Antibody Fv designs against an RNA polymerase alpha C-terminal domain

The target was a Nitrosomonadales protein containing an RNA polymerase alpha subunit C-terminal domain, and the sequence used may represent just one domain of it.

Target sequence: MHESIDPFVKLTPRTLRLLHEEGLTTVEKVVEVYRRNELFSIRNFGTKSLREIDTWFPVKPAKSQIALSIINDR

Starting Fv: VH: EVQLVESGGGLVQPGGSLRLSCAASGFTFSSYTMSWVRQAPGKGPEWVANISSDGSETHYVDSVKGRFTISRDNAKNSLYLQMNSLRAEDTAVYYCARPALGAGFFNYWGQGTLVTVSS VL: DIQMTQSPSSLSASVGDRVTVTCRASEFISSKLNWYQQKPGKAPKVLIYAANILYSGVPSRFSGSGSGTDFTLTISSLQPEDFATYYCQQDYSTSPTFGQGTKLEIK

Backbone model:
């Protein structure tokens, strides 16, 4: 049980810049804005950037216990 | 491109009223807190008011409470400032400004509209 | 309200100089301090937020430091386009406040 990697290091430079331009510099703030469905409100933040967040950030708020068990089976 | 365009400034006598507008484009207006920031001649900026993304919360600098009303119309991508009981010290350039999503710095500003309160 | 005091109020410097501007908050603001540049007839432009994070597109000769109540903006090698007025602004409280400004003039 350990945090593997800072998800910000996994982002493309473009996605990182778009987050920085909005002051989104912590995982907590990124997740908060994602859960309000507001990341794509950022100018030029499109589907590619959203997929990076989906991939590397803990943004999935609720999953079935079965689904969470499968994803977390590592 | 993000654009904020203010209008409605002008010359008004003390005790008068004026309504400022700000037309927003190039971003999802309904997702952002919006603010008015003013700057008197030769002075630093002064935050005047903000309004939450859905319009449910407003905050004002003490010197304008009870006289100024911030409002928004998300269907029209527009921000407003109703200014009543105007005083000479309200003379300033008024900027429409957008705080960042994740912090309280203002990353976008309009060109400003001049309000002059003078006899 | 949290008072923001800048010093100096103005300074003269030459191209190539290292310039330092300070900002002091009347109370603890953590690192919630932003720096802006303003040229005559224009709106302010954000340079630095969260005390030391350079905004997108801002030249690396600009840097910020400090936390708590005392903050510094530094320009490592002044360029002709850097002659402007600089403002600090706290975003620690729900009522943000700006400093009175530091005017940087060409010597």
């Amino acid at each position: 049980m350990h945090e593997s990697i800072d998800p910000f290091v996994k982002l493309t430079p473009r996605t990182l810049r778009l987050l920085h331009e909005e002051g989104l510099t912590t995982v907590e703030k990124v997740v908060e804005v994602y859960r309000r469905n507001e990341l794509f409100s950022i100018r030029n933040f499109g589907t590619k950037s959203l997929r990076e967040i989906d991939t590397w950030f803990p943004v999935k708020p609720a999953k079935s216990q079965i689904a969470l068990s499968i994803i977390n089976d590592r | 491109e993000v654009q904020l365009v203010e209008s409605g400034g002008g010359l008004v006598q003390p005790g008068g009223s004026l309504r400022l507008s700000c037309a927003a484009s190039g971003f999802t207006f309904s997702s952002y807190t919006m603010s008015w920031v003013r700057q008197a001649p030769g002075k630093g900026p002064e935050w005047v008011a903000n309004i939450s993304s859905d319009g449910s919360e407003t905050h004002y600098v003490d010197s304008v409470k009870g006289r100024f009303t911030i409002s928004r119309d998300n269907a029209k991508n527009s921000l407003y400032l109703q200014m009543n009981s105007l005083r000479a010290e309200d003379t300033a350039v008024y900027y429409c400004a957008r705080p960042a999503l994740g912090a309280g710095f203002f990353n976008y500003w309009g060109q400003g509209t001049l309000v002059t309160v003078s006899s | 309200d949290i008072q923001m005091t800048q010093s100096p109020s103005s300074l003269s410097a030459s191209v190539g100089d290292r310039v330092t501007v300070t900002c002091r908050a009347s109370e603890f603001i953590s690192s919630k301090l932003n720096w802006y540049q303003q040229k005559p007839g224009k709106a302010p432009k954000v340079l630095i937020y969260a005390a030391n994070i350079l905004y997108s597109g801002v030249p690396s000769r600009f840097s910020g430091s400090g936390s708590g109540t005392d903050f510094t903006l530094t320009i490592s090698s002044l360029q002709p386009e850097d002659f402007a007025t600089y403002y600090c602004q706290q975003d620690y409280s729900t009522s943000p406040t700006f400093g009175q400004g530091t005017k940087l003039e060409i010597k």

The site comprised the target's helical residues Arg17, His20, Glu21, Glu22, Lys29, Val33, Glu38 and Ser41, together with loop residues Gly23, Leu24, Thr25, Ile42, Arg43 and Asn44. Antibody residues are marked VH or VL and numbered sequentially along each chain; unmarked residues are the target's.

All structures and binding outcomes here came from computation, and none was measured. Each mutant was made from and compared with the template, meaning the best design up to that point.

1. VH T28Y/A100K was predicted to diminish binding. In the template, VH Thr28 in CDR-H1 rested against Ser41, and VH Ala100 in CDR-H3 against Glu22. The mutant could not be placed reliably. Lysine might seem a natural partner for glutamate, but either larger side chain may have lacked room.

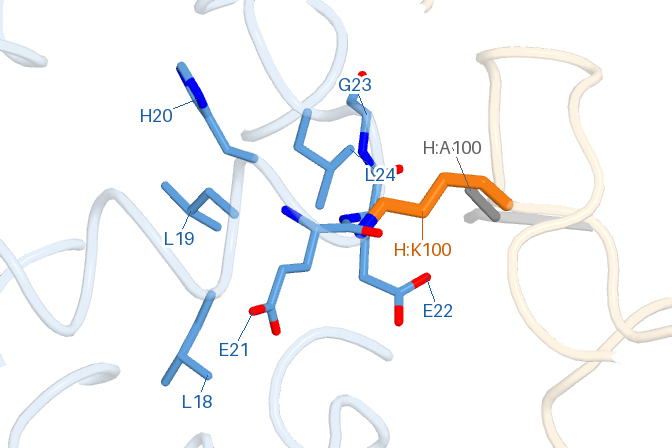
VH A100K overlaid on the template's pose near Glu21, Glu22 and Gly23, with the old side chain gray, the new one orange and target residues blue. These views use one predicted model apiece and draw its polar contacts as dashes; the text counts only contacts that most of the models share.

2. With VH R98K/L101E and VL I53S/Y55R, predicted affinity decreased, and no dependable complex emerged. VH Arg98 had formed a salt bridge with Glu22, while VL Ile53 and Tyr55 in CDR-L2 had touched Thr25 and Glu21. VH Leu101 had nestled against Glu22, Val33 and Ile42, plausibly a poor place for a negative charge, though no replacement was isolated.

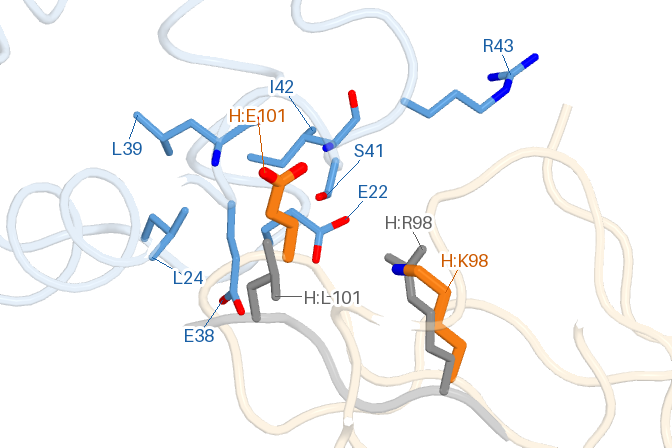
VH L101E and R98K overlaid on the template's pose near Glu22, Leu24 and Ile42.

3. VH Y32F/G102N left predicted binding about the same. VH Phe32 gave up the tyrosine's hydrogen bond to Glu22 but still lay against Glu22 and Ser41, suggesting that the ring mattered more than the hydroxyl. VH Asn102 kept the main-chain bond to Glu22 and traded a bond to Lys29 for contact with Leu24.

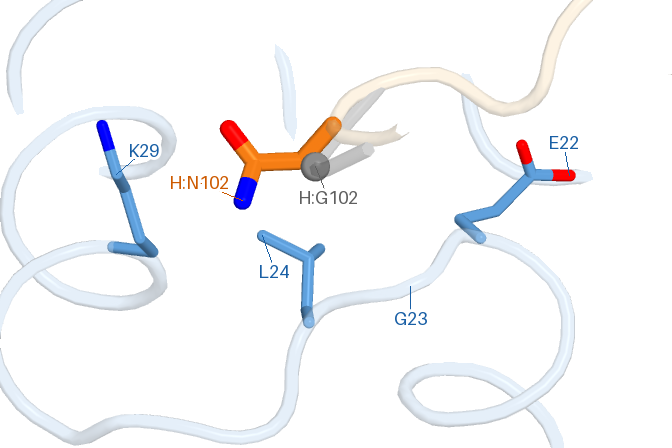
VH G102N beside Glu22, Leu24 and Lys29.

4. The predicted effect of VL Y49H/Y55V was neutral. At framework position VL 49, histidine preserved the hydrogen bond to the His20 backbone but not the packing against Gly23 and Thr25. VL Val55 fell short of Glu21, and VH Thr28 left Ser41. New CDR-H3 contacts, from VH Leu101 to the Glu22 backbone and VH Ala103 to Gly23, may have compensated.

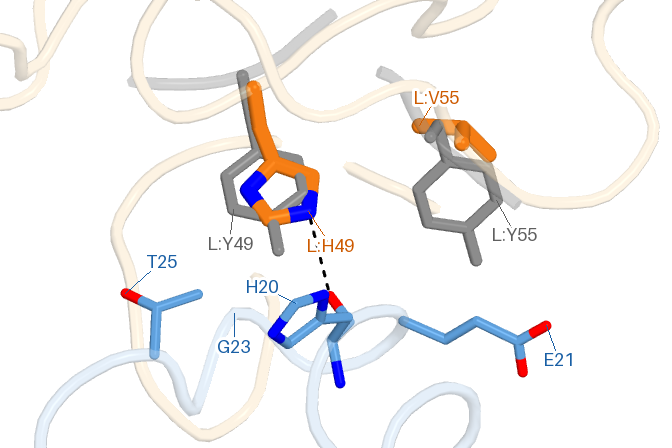
VL Y49H/Y55V with His20, Glu21, Gly23 and Thr25.

5. VH Y32I/G102M was predicted to weaken binding, and the placement of the Fv became uncertain. Isoleucine removed the flat ring that had covered Glu22 and Ser41. Methionine put a long side chain where glycine's backbone had bonded to Glu22 and Lys29. Either could have been responsible.

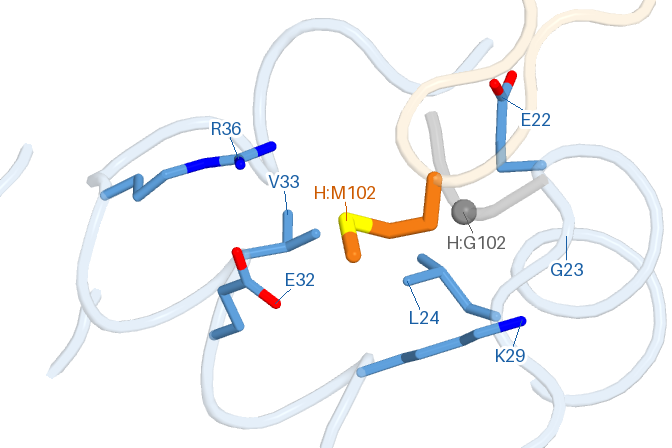
VH G102M near Glu22, Leu24, Lys29 and Val33.

6. VL Y55F made no appreciable difference to predicted affinity. Phenylalanine leaned on Glu21 as tyrosine had, so the hydroxyl appeared dispensable in this template.

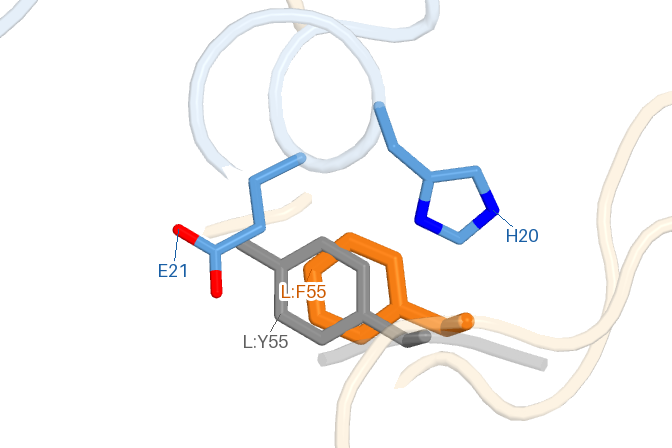
VL Y55F next to His20 and Glu21.

7. For VH S31N with VL Y55R, the predicted effect was negative, and the model did not settle on a trustworthy pose. VH Ser31 had touched Glu38 and hydrogen-bonded to Ser41, a fit that the longer asparagine may have upset. VL Arg55 offered a charge complementary to Glu21, yet it had also appeared in mutant 2, which lost ground too.

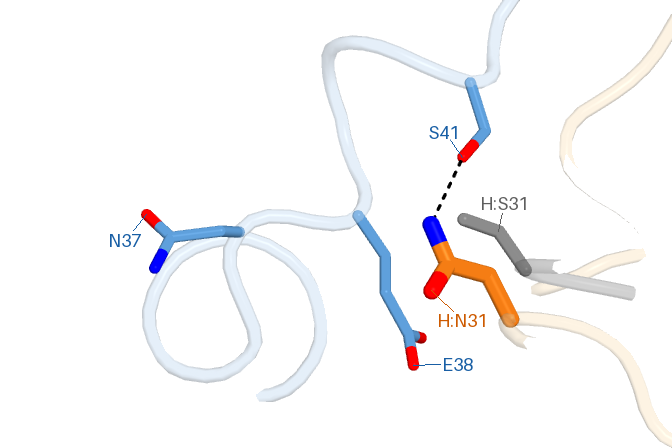
VH S31N beside Asn37, Glu38 and Ser41.

8. VH G102A with VL S56N was predicted to boost binding and became the template. VH Ala102 retained both backbone bonds, to Glu22 and Lys29, while its methyl reached Leu24. VL Asn56 exchanged serine's hydrogen bond to Glu21 for one to the Arg17 backbone. Nearby, VH Tyr32 switched its hydrogen bond from Glu22 to the Ser41 backbone, and VH Asn107 gained one to Glu22. The credit could not be divided between the replacements.

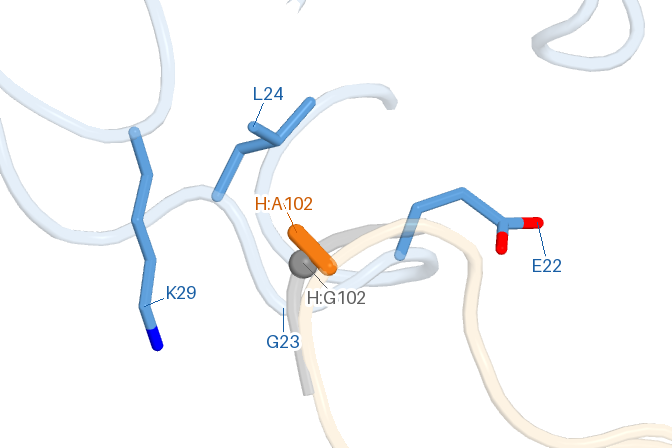
VH G102A with Glu22, Gly23, Leu24 and Lys29.

9. VH Y32S/F105L sharply decreased predicted affinity and yielded no credible complex. Two aromatic rings went at once: VH Tyr32 against Glu22 and Ser41, and VH Phe105 against Gly23. Glycine leaves the backbone exposed, and a flat ring may have covered it better than branched leucine could.

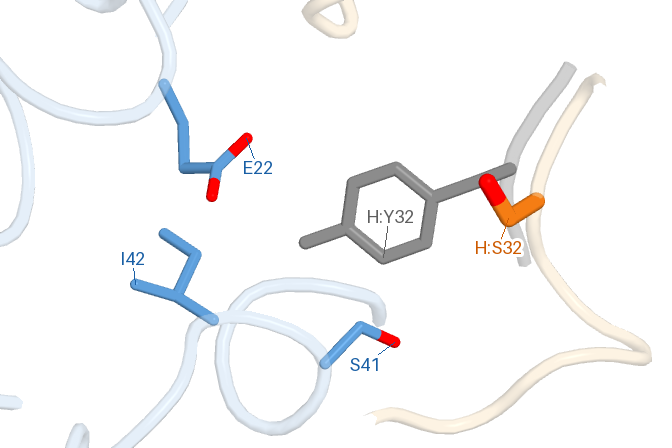
VH Y32S overlaid on the template's pose near Glu22, Ser41 and Ile42.

10. With VH R98K/P99L/Y108F and VL N52S, predicted affinity increased, and all four replacements were carried forward. VH Lys98 maintained the salt bridge to Glu22, and VH Phe108 packed against Glu21 where tyrosine had hydrogen-bonded to Arg43. VH Leu99 only grazed Glu22, and VL 52 made no lasting contact before or after. VH Val2 gained contact with Arg43 and VH Leu101 a main-chain bond to Glu22, while VH Thr28 left Ser41 and VL Asn56 left Glu21. CDR-H3 may have seated better, but no single cause was established.

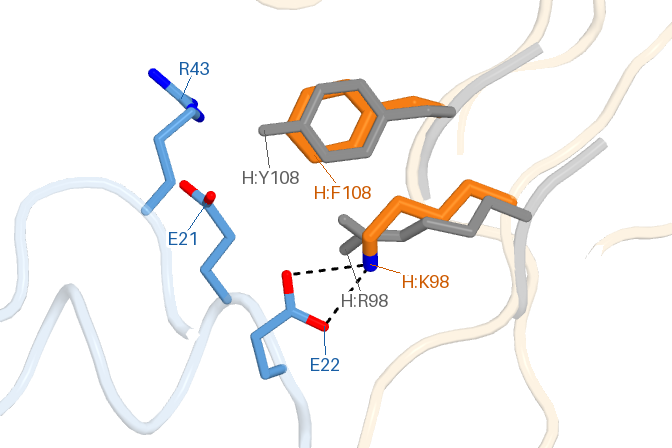
VH Y108F and R98K with Glu21, Glu22 and Arg43.

11. VL Y49D was predicted to strengthen binding greatly, and it became the template. Aspartate lost the tyrosine's bond to the His20 backbone and merely brushed Gly23 and Thr25, so its own contacts did not explain the gain. Elsewhere, the VH Ala102 backbone regained its bond to Lys29, and VL Tyr55 formed one to the Glu21 backbone. A shorter, acidic side chain may have let the neighboring loops settle more favorably.

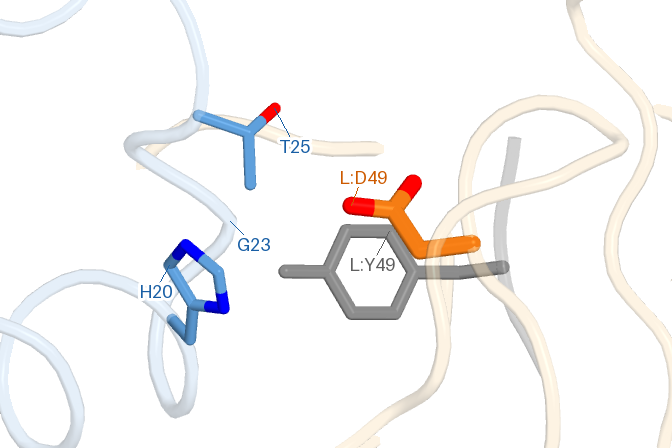
VL Y49D near His20, Gly23 and Thr25.

12. VH G26A/F105M/F108L with VL N56Y had a strongly negative predicted effect. VH Ala26 gained a backbone bond to Arg43, but VH Met105 only skimmed the stretch from His20 to Gly23, and VH Leu108 lost Glu21. VL Tyr56 touched Arg17 without bonding to its backbone. VH Tyr32 and Ala102 also stopped packing against Ser41 and Lys29, respectively, suggesting a generally looser fit.

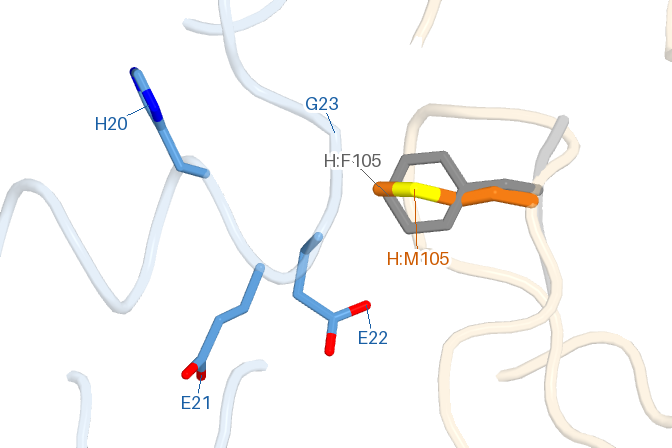
VH F105M alongside His20, Glu21, Glu22 and Gly23.

13. VH Y32K/K98R/N107Q with VL I53E was predicted to diminish binding substantially, and no reliable pose was found. All three VH positions had contacted Glu22, with VH Asn107 also bonding to the Glu21 backbone. VL Glu53 put a charge where isoleucine had met Thr25. Extra positive charge near Glu22 evidently did not offset the combined disruption.

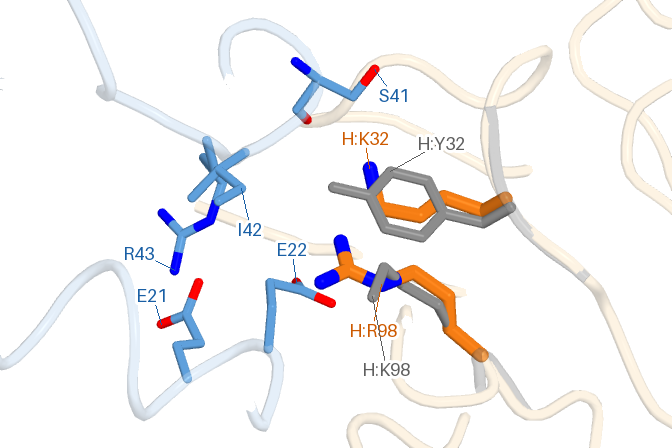
VH Y32K/K98R overlaid on the template's pose near Glu21, Glu22 and Ser41.

14. For VH S31L with VL I53F, predicted affinity decreased steeply. VH Leu31 touched Ser41 but could not replace serine's hydrogen bond. VL Phe53 reached His20 as well as Thr25, while VH Ala102 lost its packing against Lys29. The larger side chains may have shifted the Fv out of its close fit.

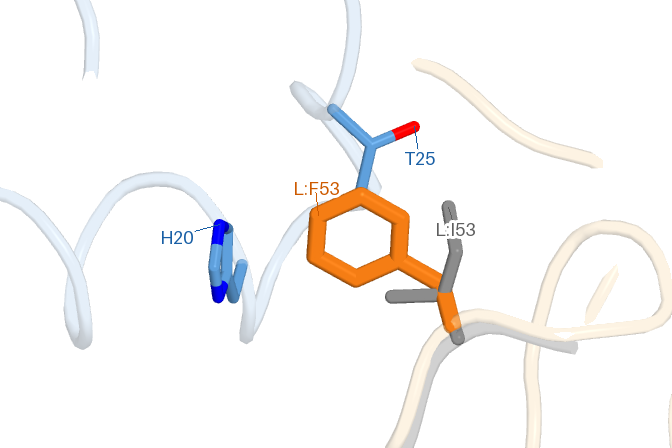
VL I53F with His20 and Thr25.

15. VH K98F was predicted to weaken binding severely, leaving the complex poorly defined. This lone replacement exchanged the salt-bridge partner of Glu22 for an uncharged ring. Both arginine and lysine had supported that bridge, which pointed to a need for positive charge, although the ring's bulk may also have hurt.

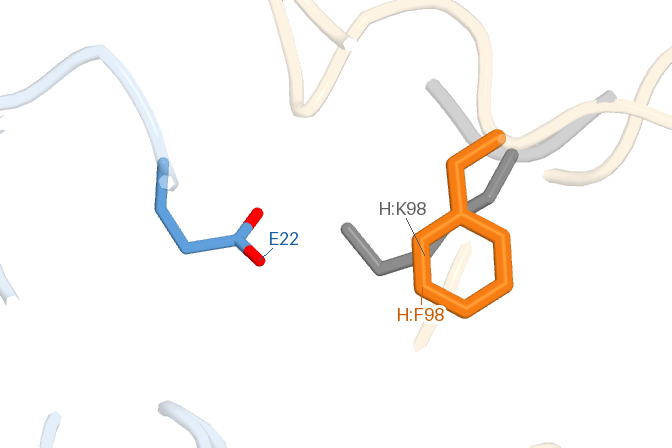
VH K98F overlaid on the template's pose beside Glu22.

16. The predicted effect of VH F108A with VL I53F was large and negative. VH Ala108 was too short to reach Glu21. At Arg43, a backbone bond from VH Gly26 appeared and the VH Val2 contact vanished. VL Phe53 again spanned His20 and Thr25; its recurrence from mutant 14 made it suspect without proving it the cause.

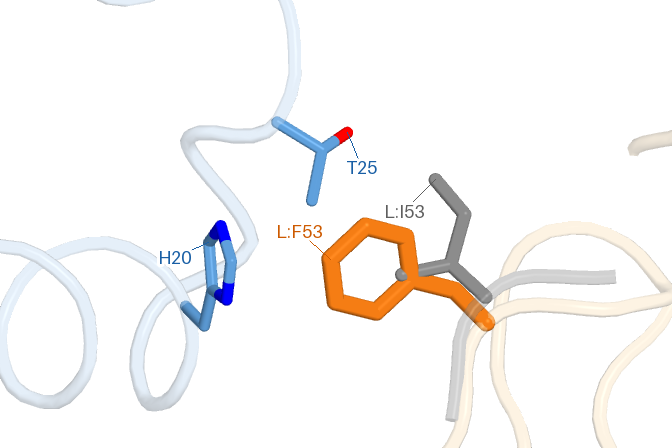
VL I53F beside His20 and Thr25.

17. VL N56Y by itself was predicted to diminish binding markedly. Tyrosine still lay against Arg17 but lacked asparagine's hydrogen bond to its backbone. VL Tyr55 lost its bond to Glu21, VH Phe108 its packing there, and VH Ala102 its packing against Lys29. The small amide thus seemed to help position both chains, and this replacement could have accounted for much of the decline in mutant 12.

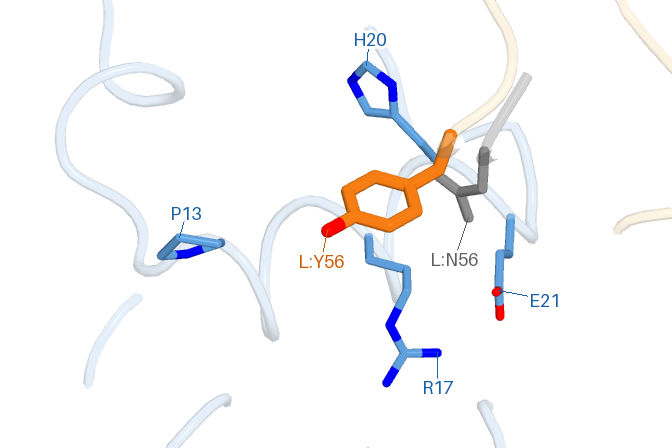
VL N56Y near Arg17, His20 and Glu21.

18. With VH K98R and VL N56S, both returns to starting residues, predicted affinity decreased considerably. VH Arg98 kept the Glu22 salt bridge, and VL Ser56 bonded to Glu21 instead of the Arg17 backbone. Packing was lost between VH Tyr32 and Ser41, VH Ala102 and Lys29, and VH Phe108 and Glu21. The last two losses echoed mutant 17, hinting at a role for VL 56, though the arginine may have contributed.

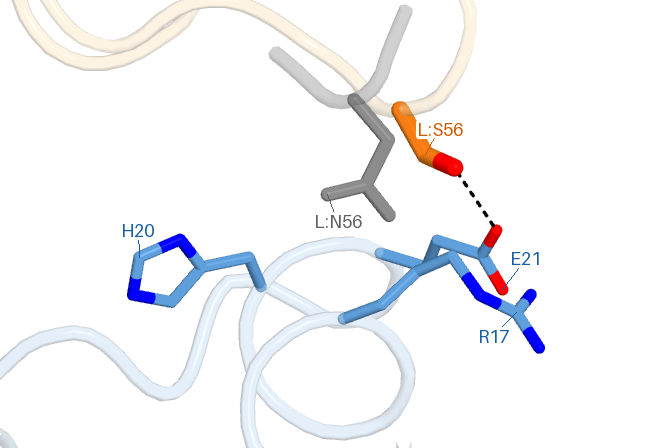
VL N56S with Arg17, His20 and Glu21.

The best design was mutant 11, which carried VH R98K/P99L/G102A/Y108F and VL Y49D/N52S/S56N. It was predicted to bind far more strongly than the starting Fv, and its interface was modelled with confidence.

Final Fv: VH: EVQLVESGGGLVQPGGSLRLSCAASGFTFSSYTMSWVRQAPGKGPEWVANISSDGSETHYVDSVKGRFTISRDNAKNSLYLQMNSLRAEDTAVYYCAKLALAAGFFNFWGQGTLVTVSS VL: DIQMTQSPSSLSASVGDRVTVTCRASEFISSKLNWYQQKPGKAPKVLIDAASILYNGVPSRFSGSGSGTDFTLTISSLQPEDFATYYCQQDYSTSPTFGQGTKLEIK

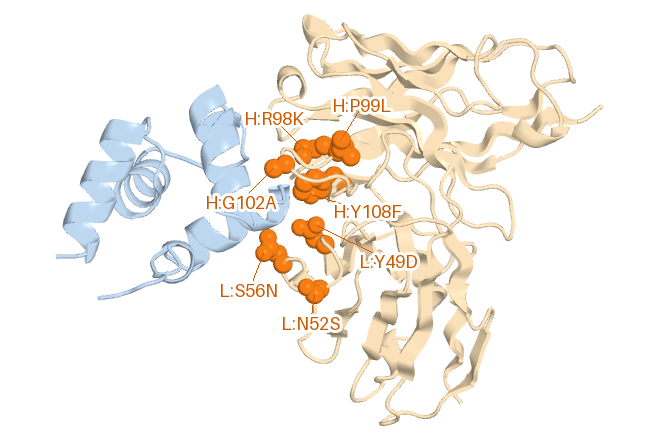
The final complex, with the target pale blue, the Fv pale orange and side chains that differ from the start as orange spheres.

The predictions favored an interface centered on Glu22. That residue took a salt bridge from VH Lys98, a hydrogen bond from VH Asn107, main-chain bonds from VH Leu101 and Ala102, and packing from VH Tyr32 and Ala100. The accompanying side chains were a hydrophobic leucine at VH 101 against Ile42, a small alanine at VH 102 against Leu24 and Lys29, and aromatic rings at VH 32, 105 and 108 against Ser41, Gly23 and Glu21, respectively.

Around this core, the models favored short polar residues: VH Ser31 bonding to Ser41, VL Asn56 bonding to the Arg17 backbone, and aspartate over tyrosine at VL 49, despite its scant contact. VL Ile53 covered Thr25, VL Tyr55 met Glu21, and VH Glu1 formed a salt bridge with Arg43.

The clearest things to avoid, each predicted to be costly alone, were phenylalanine at VH 98 and tyrosine at VL 56. Evidence from combined replacements also argued, less firmly, against non-aromatic residues at VH 32, 105 and 108, larger ones at VH 31, phenylalanine at VL 53 and arginine at VL 55. Despite the site's glutamates, no mutant that introduced positive charge at a new position improved predicted binding.